Engineer: The target is an Rrf2 family transcriptional regulator from Lachnospiraceae: MQLQMTTDYALRILVELAEQQRVVSSTELSQRLDMPAKYVLQVGRKLKDYQFAHTVSGSKGGYILARAPEDITVYDVMEAFEGTTKINRCLEHSEYCGRSATTSCAVHSLFCEVQHSLEIKLKSETLATLLARNKRRTG

The starting design is an 84-residue minibinder: NEYIRRLYRRLQRRLEFYQRRLRILLAIIDAFYDEEEEEGDDGDDAERARRRAARRAALENLFRIIRFAREEIDELRYMIAALQ

How does it sit?

Analyst: All structures and binding changes here are computed, not measured. On binder helix 1, Arg10 and Arg14 form salt bridges with target Asp71, Phe17 lies against target Leu65 through Pro69, and Glu35 reaches target Ser59. On helix 2, Asn61, Leu62 and Ile65 meet the target strand from His54 to Val56.

Engineer: The first round puts tyrosine in place of binder Phe32, which grazes target Ser57, and glutamate in place of Asp41, a loop residue without steady contact. Is that bad news for binding?

Analyst: No, predicted binding rises, and both substitutions enter the running best. Tyr32 hydrogen-bonds to the backbone of target Ser57 and Lys60 and packs against Gly58 and Lys60, while Glu41 makes no lasting contact. The hydroxyl plausibly suits this loop's exposed backbone, though the substitutions come together.

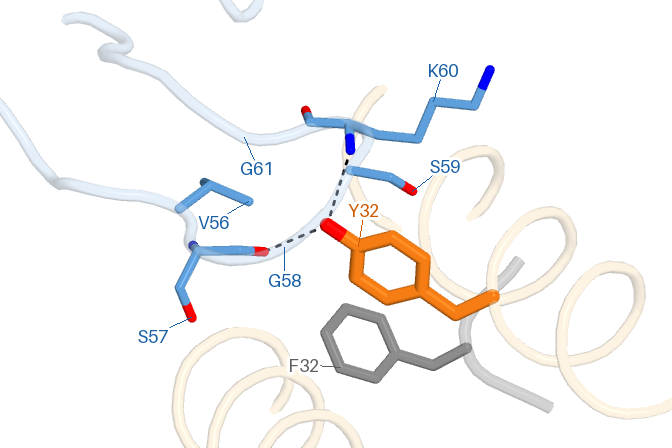
Tyrosine in place of Phe32 beside target Val56 through Gly61, with the old side chain gray, the new orange and the target blue. In every panel, a dashed line is a polar contact in that particular model; the text counts only contacts that most of the models share.

Engineer: Phenylalanine in place of Tyr18, which brushes target Ala66 and Arg67: does affinity gain or lose?

Analyst: It gains in the prediction, and Phe18 stays. The ring only skims target Ala66, which explains little. Farther off, Tyr32 adds a bond to the target's Ser59 backbone and Glu35 a salt bridge to Lys60, while some packing is lost.

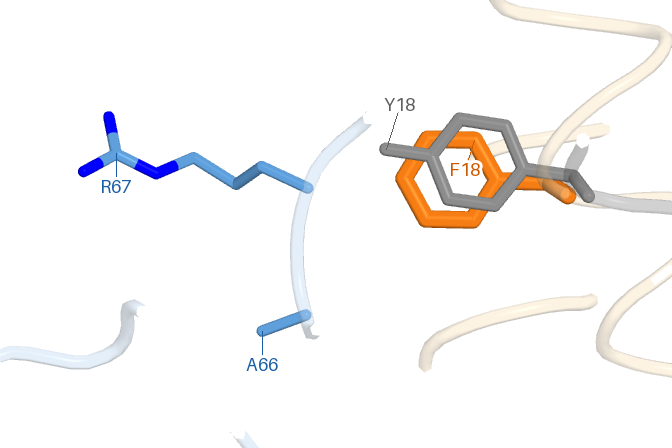
Phenylalanine in place of Tyr18, with target Ala66 and Arg67.

Engineer: Ala31 rests on target Lys60. Does aspartate there undermine the running best?

Analyst: Yes, modelled binding weakens. Asp31 touches that lysine without forming a salt bridge, and Tyr32 loses its bonds to the target's Ser59 and Lys60 backbone. The carboxylate may disturb the loop's fit.

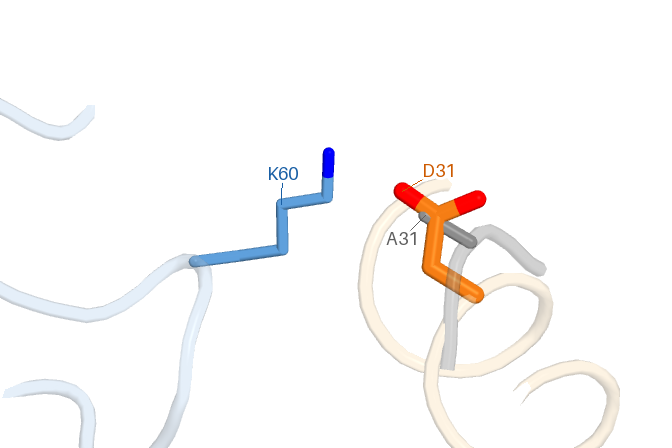
Aspartate in place of Ala31, with target Lys60.

Engineer: Is binding diminished with serine in place of Ala27, which has no steady target contact?

Analyst: No, predicted binding is undiminished, and the running best stands. Ser27 also stays clear of the target, so its hydroxyl probably has little to offer.

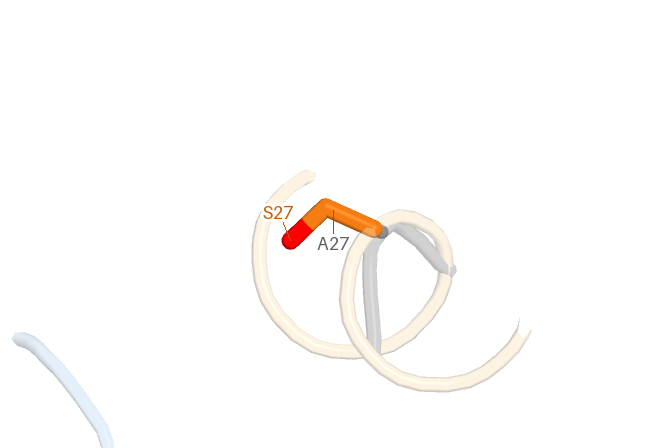
Serine in place of Ala27, with no target residue near enough to draw.

Engineer: Suppose methionine replaces Arg14, paired with target Asp71, and lysine replaces Arg21, which bonds to target His54 and the Leu65 and Ala66 backbone and lies against Ile64. Which way would binding move?

Analyst: Probably nowhere, by the prediction, so neither is kept. Met14 trades the salt bridge for packing on target Ala68 and Asp71. Lys21 retains the His54, Ile64 and Leu65 contacts. Neither arginine seems essential, although opposing effects could cancel.

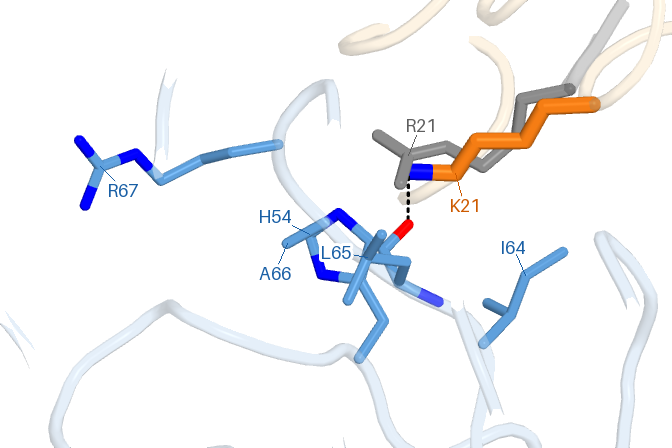
Lysine in place of Arg21, with target His54 and Ile64 through Arg67.

Engineer: Alanine now replaces both Leu25, which grazes target Val23, Val56 and Ile64, and Asn61, which hydrogen-bonds to target Thr55 and Ser57. Bad news?

Analyst: Yes, predicted binding suffers badly, and no reliable placement emerges. Alanine cannot make the amide's bonds, a likely cost, but shortening Leu25 could also contribute.

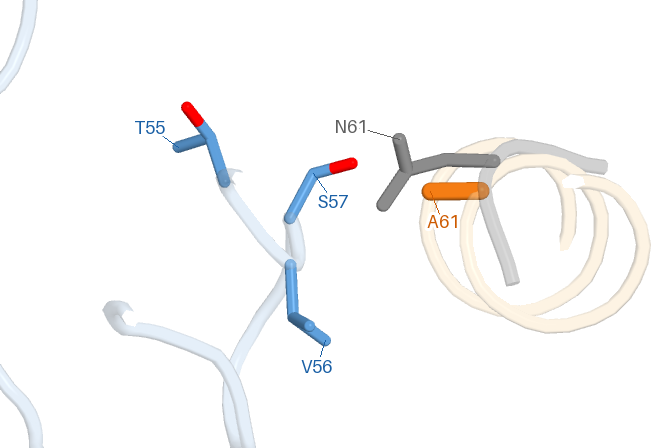
Alanine in place of Asn61, overlaid on the earlier pose, with target Thr55 through Ser57.

Engineer: Take lysine in place of Arg20, which just reaches target Gln21, and tryptophan in place of Arg21, beside target His54 and Ile64 through Ala66. Does affinity gain or lose?

Analyst: It loses heavily in the model, leaving the binder's position uncertain. A bulky indole may not fit against that strand, though Lys20 could share the blame.

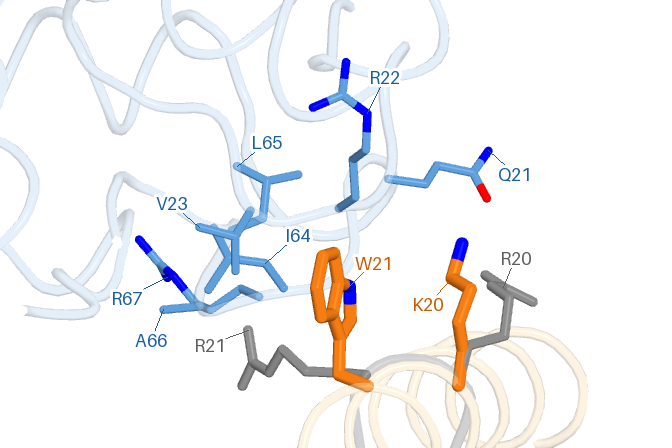
Tryptophan in place of Arg21 and lysine in place of Arg20, overlaid on the earlier pose, with target Gln21 through Val23 and Ile64 through Arg67.

Engineer: Asn61 bonds to the target's Thr55 and Ser57 backbone and the Ser57 side chain. Does histidine there undermine the running best?

Analyst: Yes, severely, according to the prediction. His61 keeps the Thr55 bond but loses Ser57, and Tyr32's hold on the target loop loosens. The compact amide, both donor and acceptor, apparently spans strand and loop in a way the ring cannot.

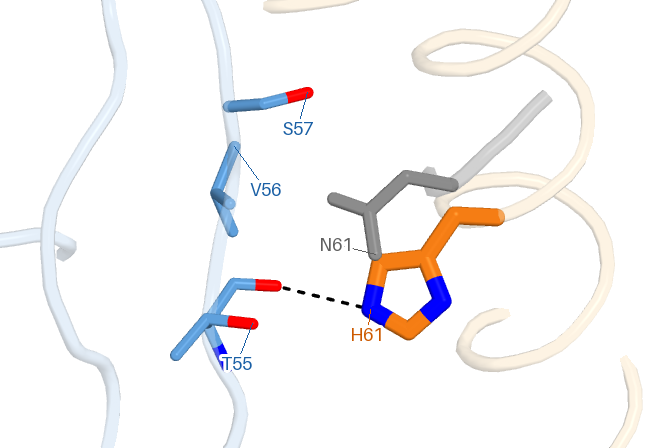
Histidine in place of Asn61, with target Thr55 through Ser57.

Engineer: Phe17 covers target Leu65 through Pro69. Is binding diminished with arginine in its place?

Analyst: Yes, the computed loss is large, with no trustworthy pose. A flexible, charged chain probably cannot reproduce the ring's broad, flat packing.

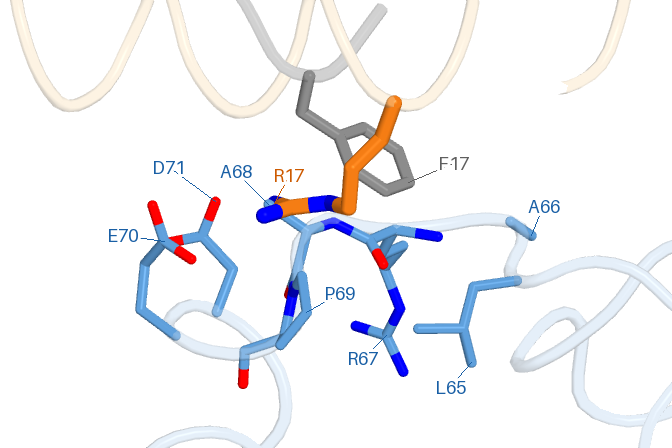
Arginine in place of Phe17, overlaid on the earlier pose, with target Leu65 through Asp71.

Engineer: What if arginine replaces Leu62, which sits on target Val56, and valine replaces Ile65, which sits on target His54?

Analyst: Predicted binding moves far downward, and the complex has no dependable arrangement. Putting charge against a valine or shortening the neighbouring contact could each spoil helix 2's packing; this round cannot separate them.

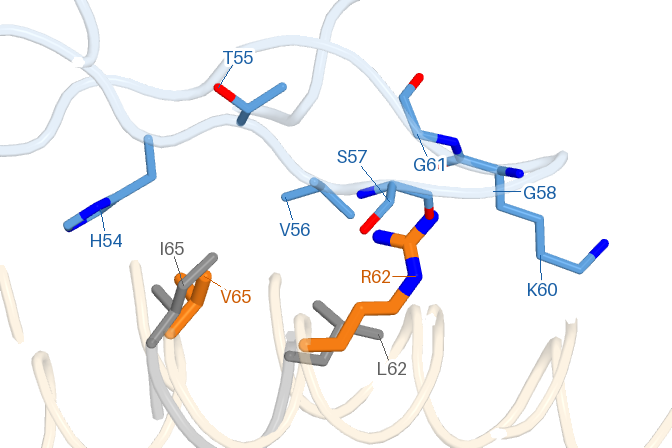
Valine in place of Ile65 and arginine in place of Leu62, overlaid on the earlier pose, with target His54 through Gly58, Lys60 and Gly61.

Engineer: Is it bad news to have histidine in place of Phe18, which skims target Ala66, and glycine in place of Asp44, a loop residue without steady contact?

Analyst: No, the prediction is neutral, and the running best is unchanged. His18 skims the same alanine and Gly44 finds no partner. Both positions look peripheral.

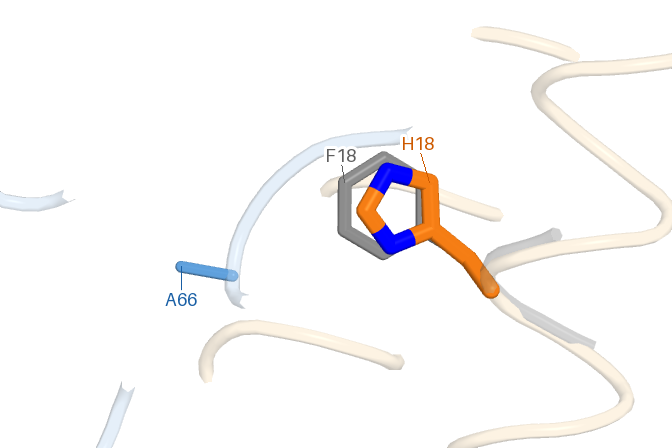
Histidine in place of Phe18, with target Ala66.

Engineer: Tyr32 bonds to the backbone of target Ser57, Ser59 and Lys60. With phenylalanine back in its place, does affinity gain or lose?

Analyst: Predicted affinity drops sharply. Phe32 merely brushes target Ser57, Glu35 loses its salt bridge to target Lys60, and Asn61 loses a backbone bond. Only the hydroxyl differs, so this isolates its importance; it probably steadies the loop for neighbouring contacts too.

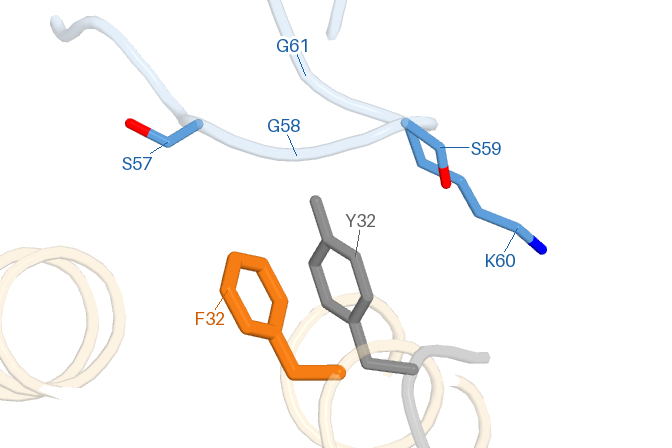
Phenylalanine in place of Tyr32, with target Ser57 through Gly61.

Engineer: Do lysine in place of Arg14, paired with target Asp71, and serine in place of Ile24, lying on target Arg22, undermine the running best?

Analyst: Yes, modelled binding falls. Lys14 preserves the salt bridge and adds packing on target Ala68 and Glu70, while Ser24 still touches Arg22. Since position 14 also tolerates methionine in the earlier pair, the smaller, polar serine is the likelier cause, though it is never tried alone.

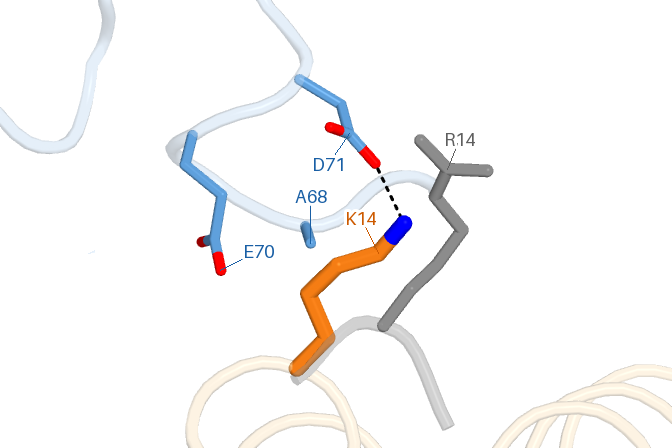
Lysine in place of Arg14, with target Ala68, Glu70 and Asp71.

Engineer: Is binding diminished with valine in place of Ala31, against target Lys60?

Analyst: No, it is predicted to hold level, and alanine stays. Val31 packs on the same lysine, with small gains and losses elsewhere. Aspartate's trouble here therefore seems more about charge than size.

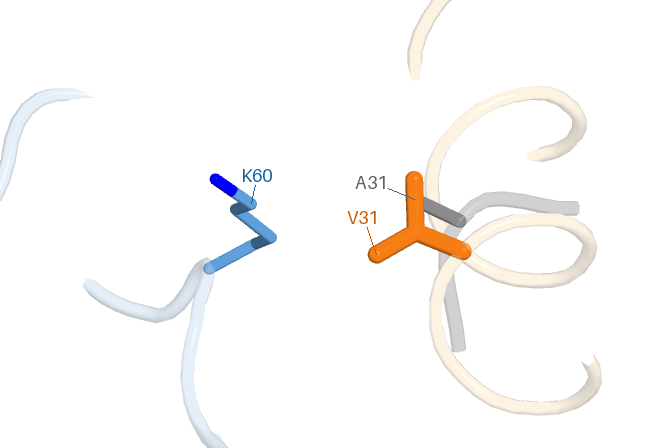
Valine in place of Ala31, with target Lys60.

Engineer: Which way would binding move with asparagine in place of Arg21, which contacts target His54 and Ile64 through Ala66?

Analyst: Upward, the model says, and Asn21 joins the running best. It gives up His54 and Ala66 but keeps the Ile64 packing and Leu65 backbone bond. Binder Arg10 gains a salt bridge to target Glu70, Ile24 meets target Ile64, and Ala58 meets target Ser57. A shorter side chain may let the helices settle better, consistent with the lysine pair being neutral and the tryptophan pair faring poorly.

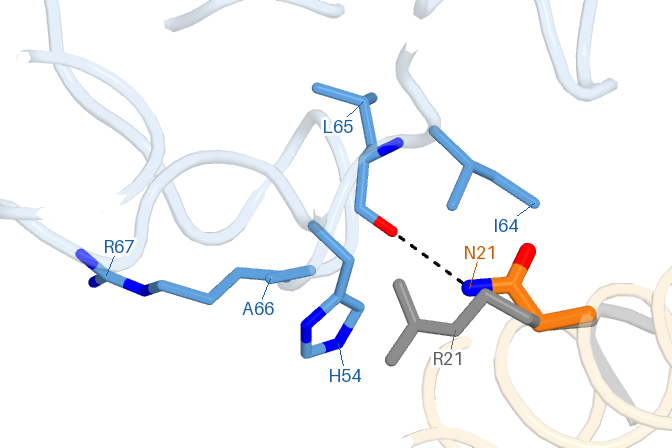
Asparagine in place of Arg21, with target His54 and Ile64 through Arg67.

Engineer: Is leucine in place of Phe17, the ring over target Leu65 through Pro69, bad news?

Analyst: Yes, predicted binding suffers greatly. Leu17 finds no steady contact, the binder shifts, and Arg10 loses its salt bridges to target Glu70 and Asp71. Hydrophobicity alone seems insufficient: as with arginine, the flat ring is missing.

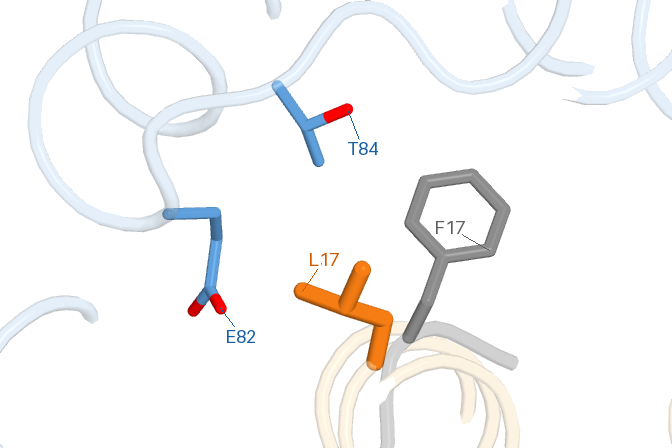
Leucine in place of Phe17, with the old binder overlaid on the new pose, showing target Glu82 and Thr84.

Engineer: Which design is best overall?

Analyst: The one carrying Phe18, Asn21, Tyr32 and Glu41, with a confidently modelled interface and far better predicted binding than the start: NEYIRRLYRRLQRRLEFFQRNLRILLAIIDAYYDEEEEEGEDGDDAERARRRAARRAALENLFRIIRFAREEIDELRYMIAALQ

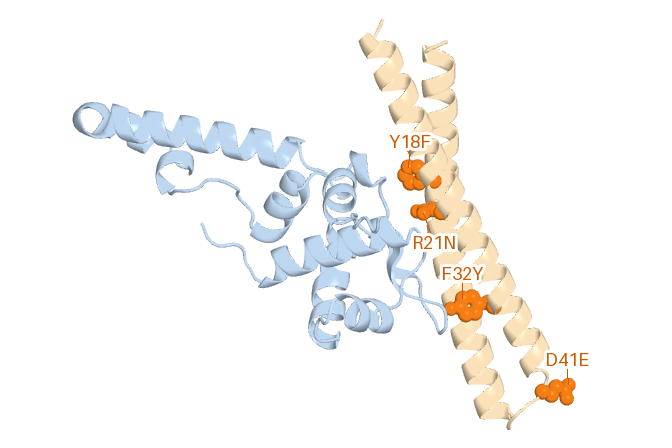
The final complex, target pale blue and binder pale orange, with side chains that differ from the start as orange spheres.

Engineer: So what does this target want from a binder?

Analyst: The predictions favor an aromatic ring at binder position 17 over target Leu65 through Pro69, tyrosine at 32 bonding to the backbone of the target's Ser57 to Lys60 loop, and asparagine at 61 linking target Thr55 and Ser57. At 21, they prefer a short amide bonded to the target's Leu65 backbone.

With less certainty, they favor hydrophobic side chains at binder positions 24, 62 and 65, and basic ones facing target Glu70 and Asp71. Position 31 takes a small nonpolar residue, while 27 and the binder's loop appear forgiving.

They argue against losing the ring at 17 or the hydroxyl at 32, replacing Asn61 and putting aspartate at 31. Going by paired substitutions alone, they also discourage a bulky ring at 21 and charge at 62.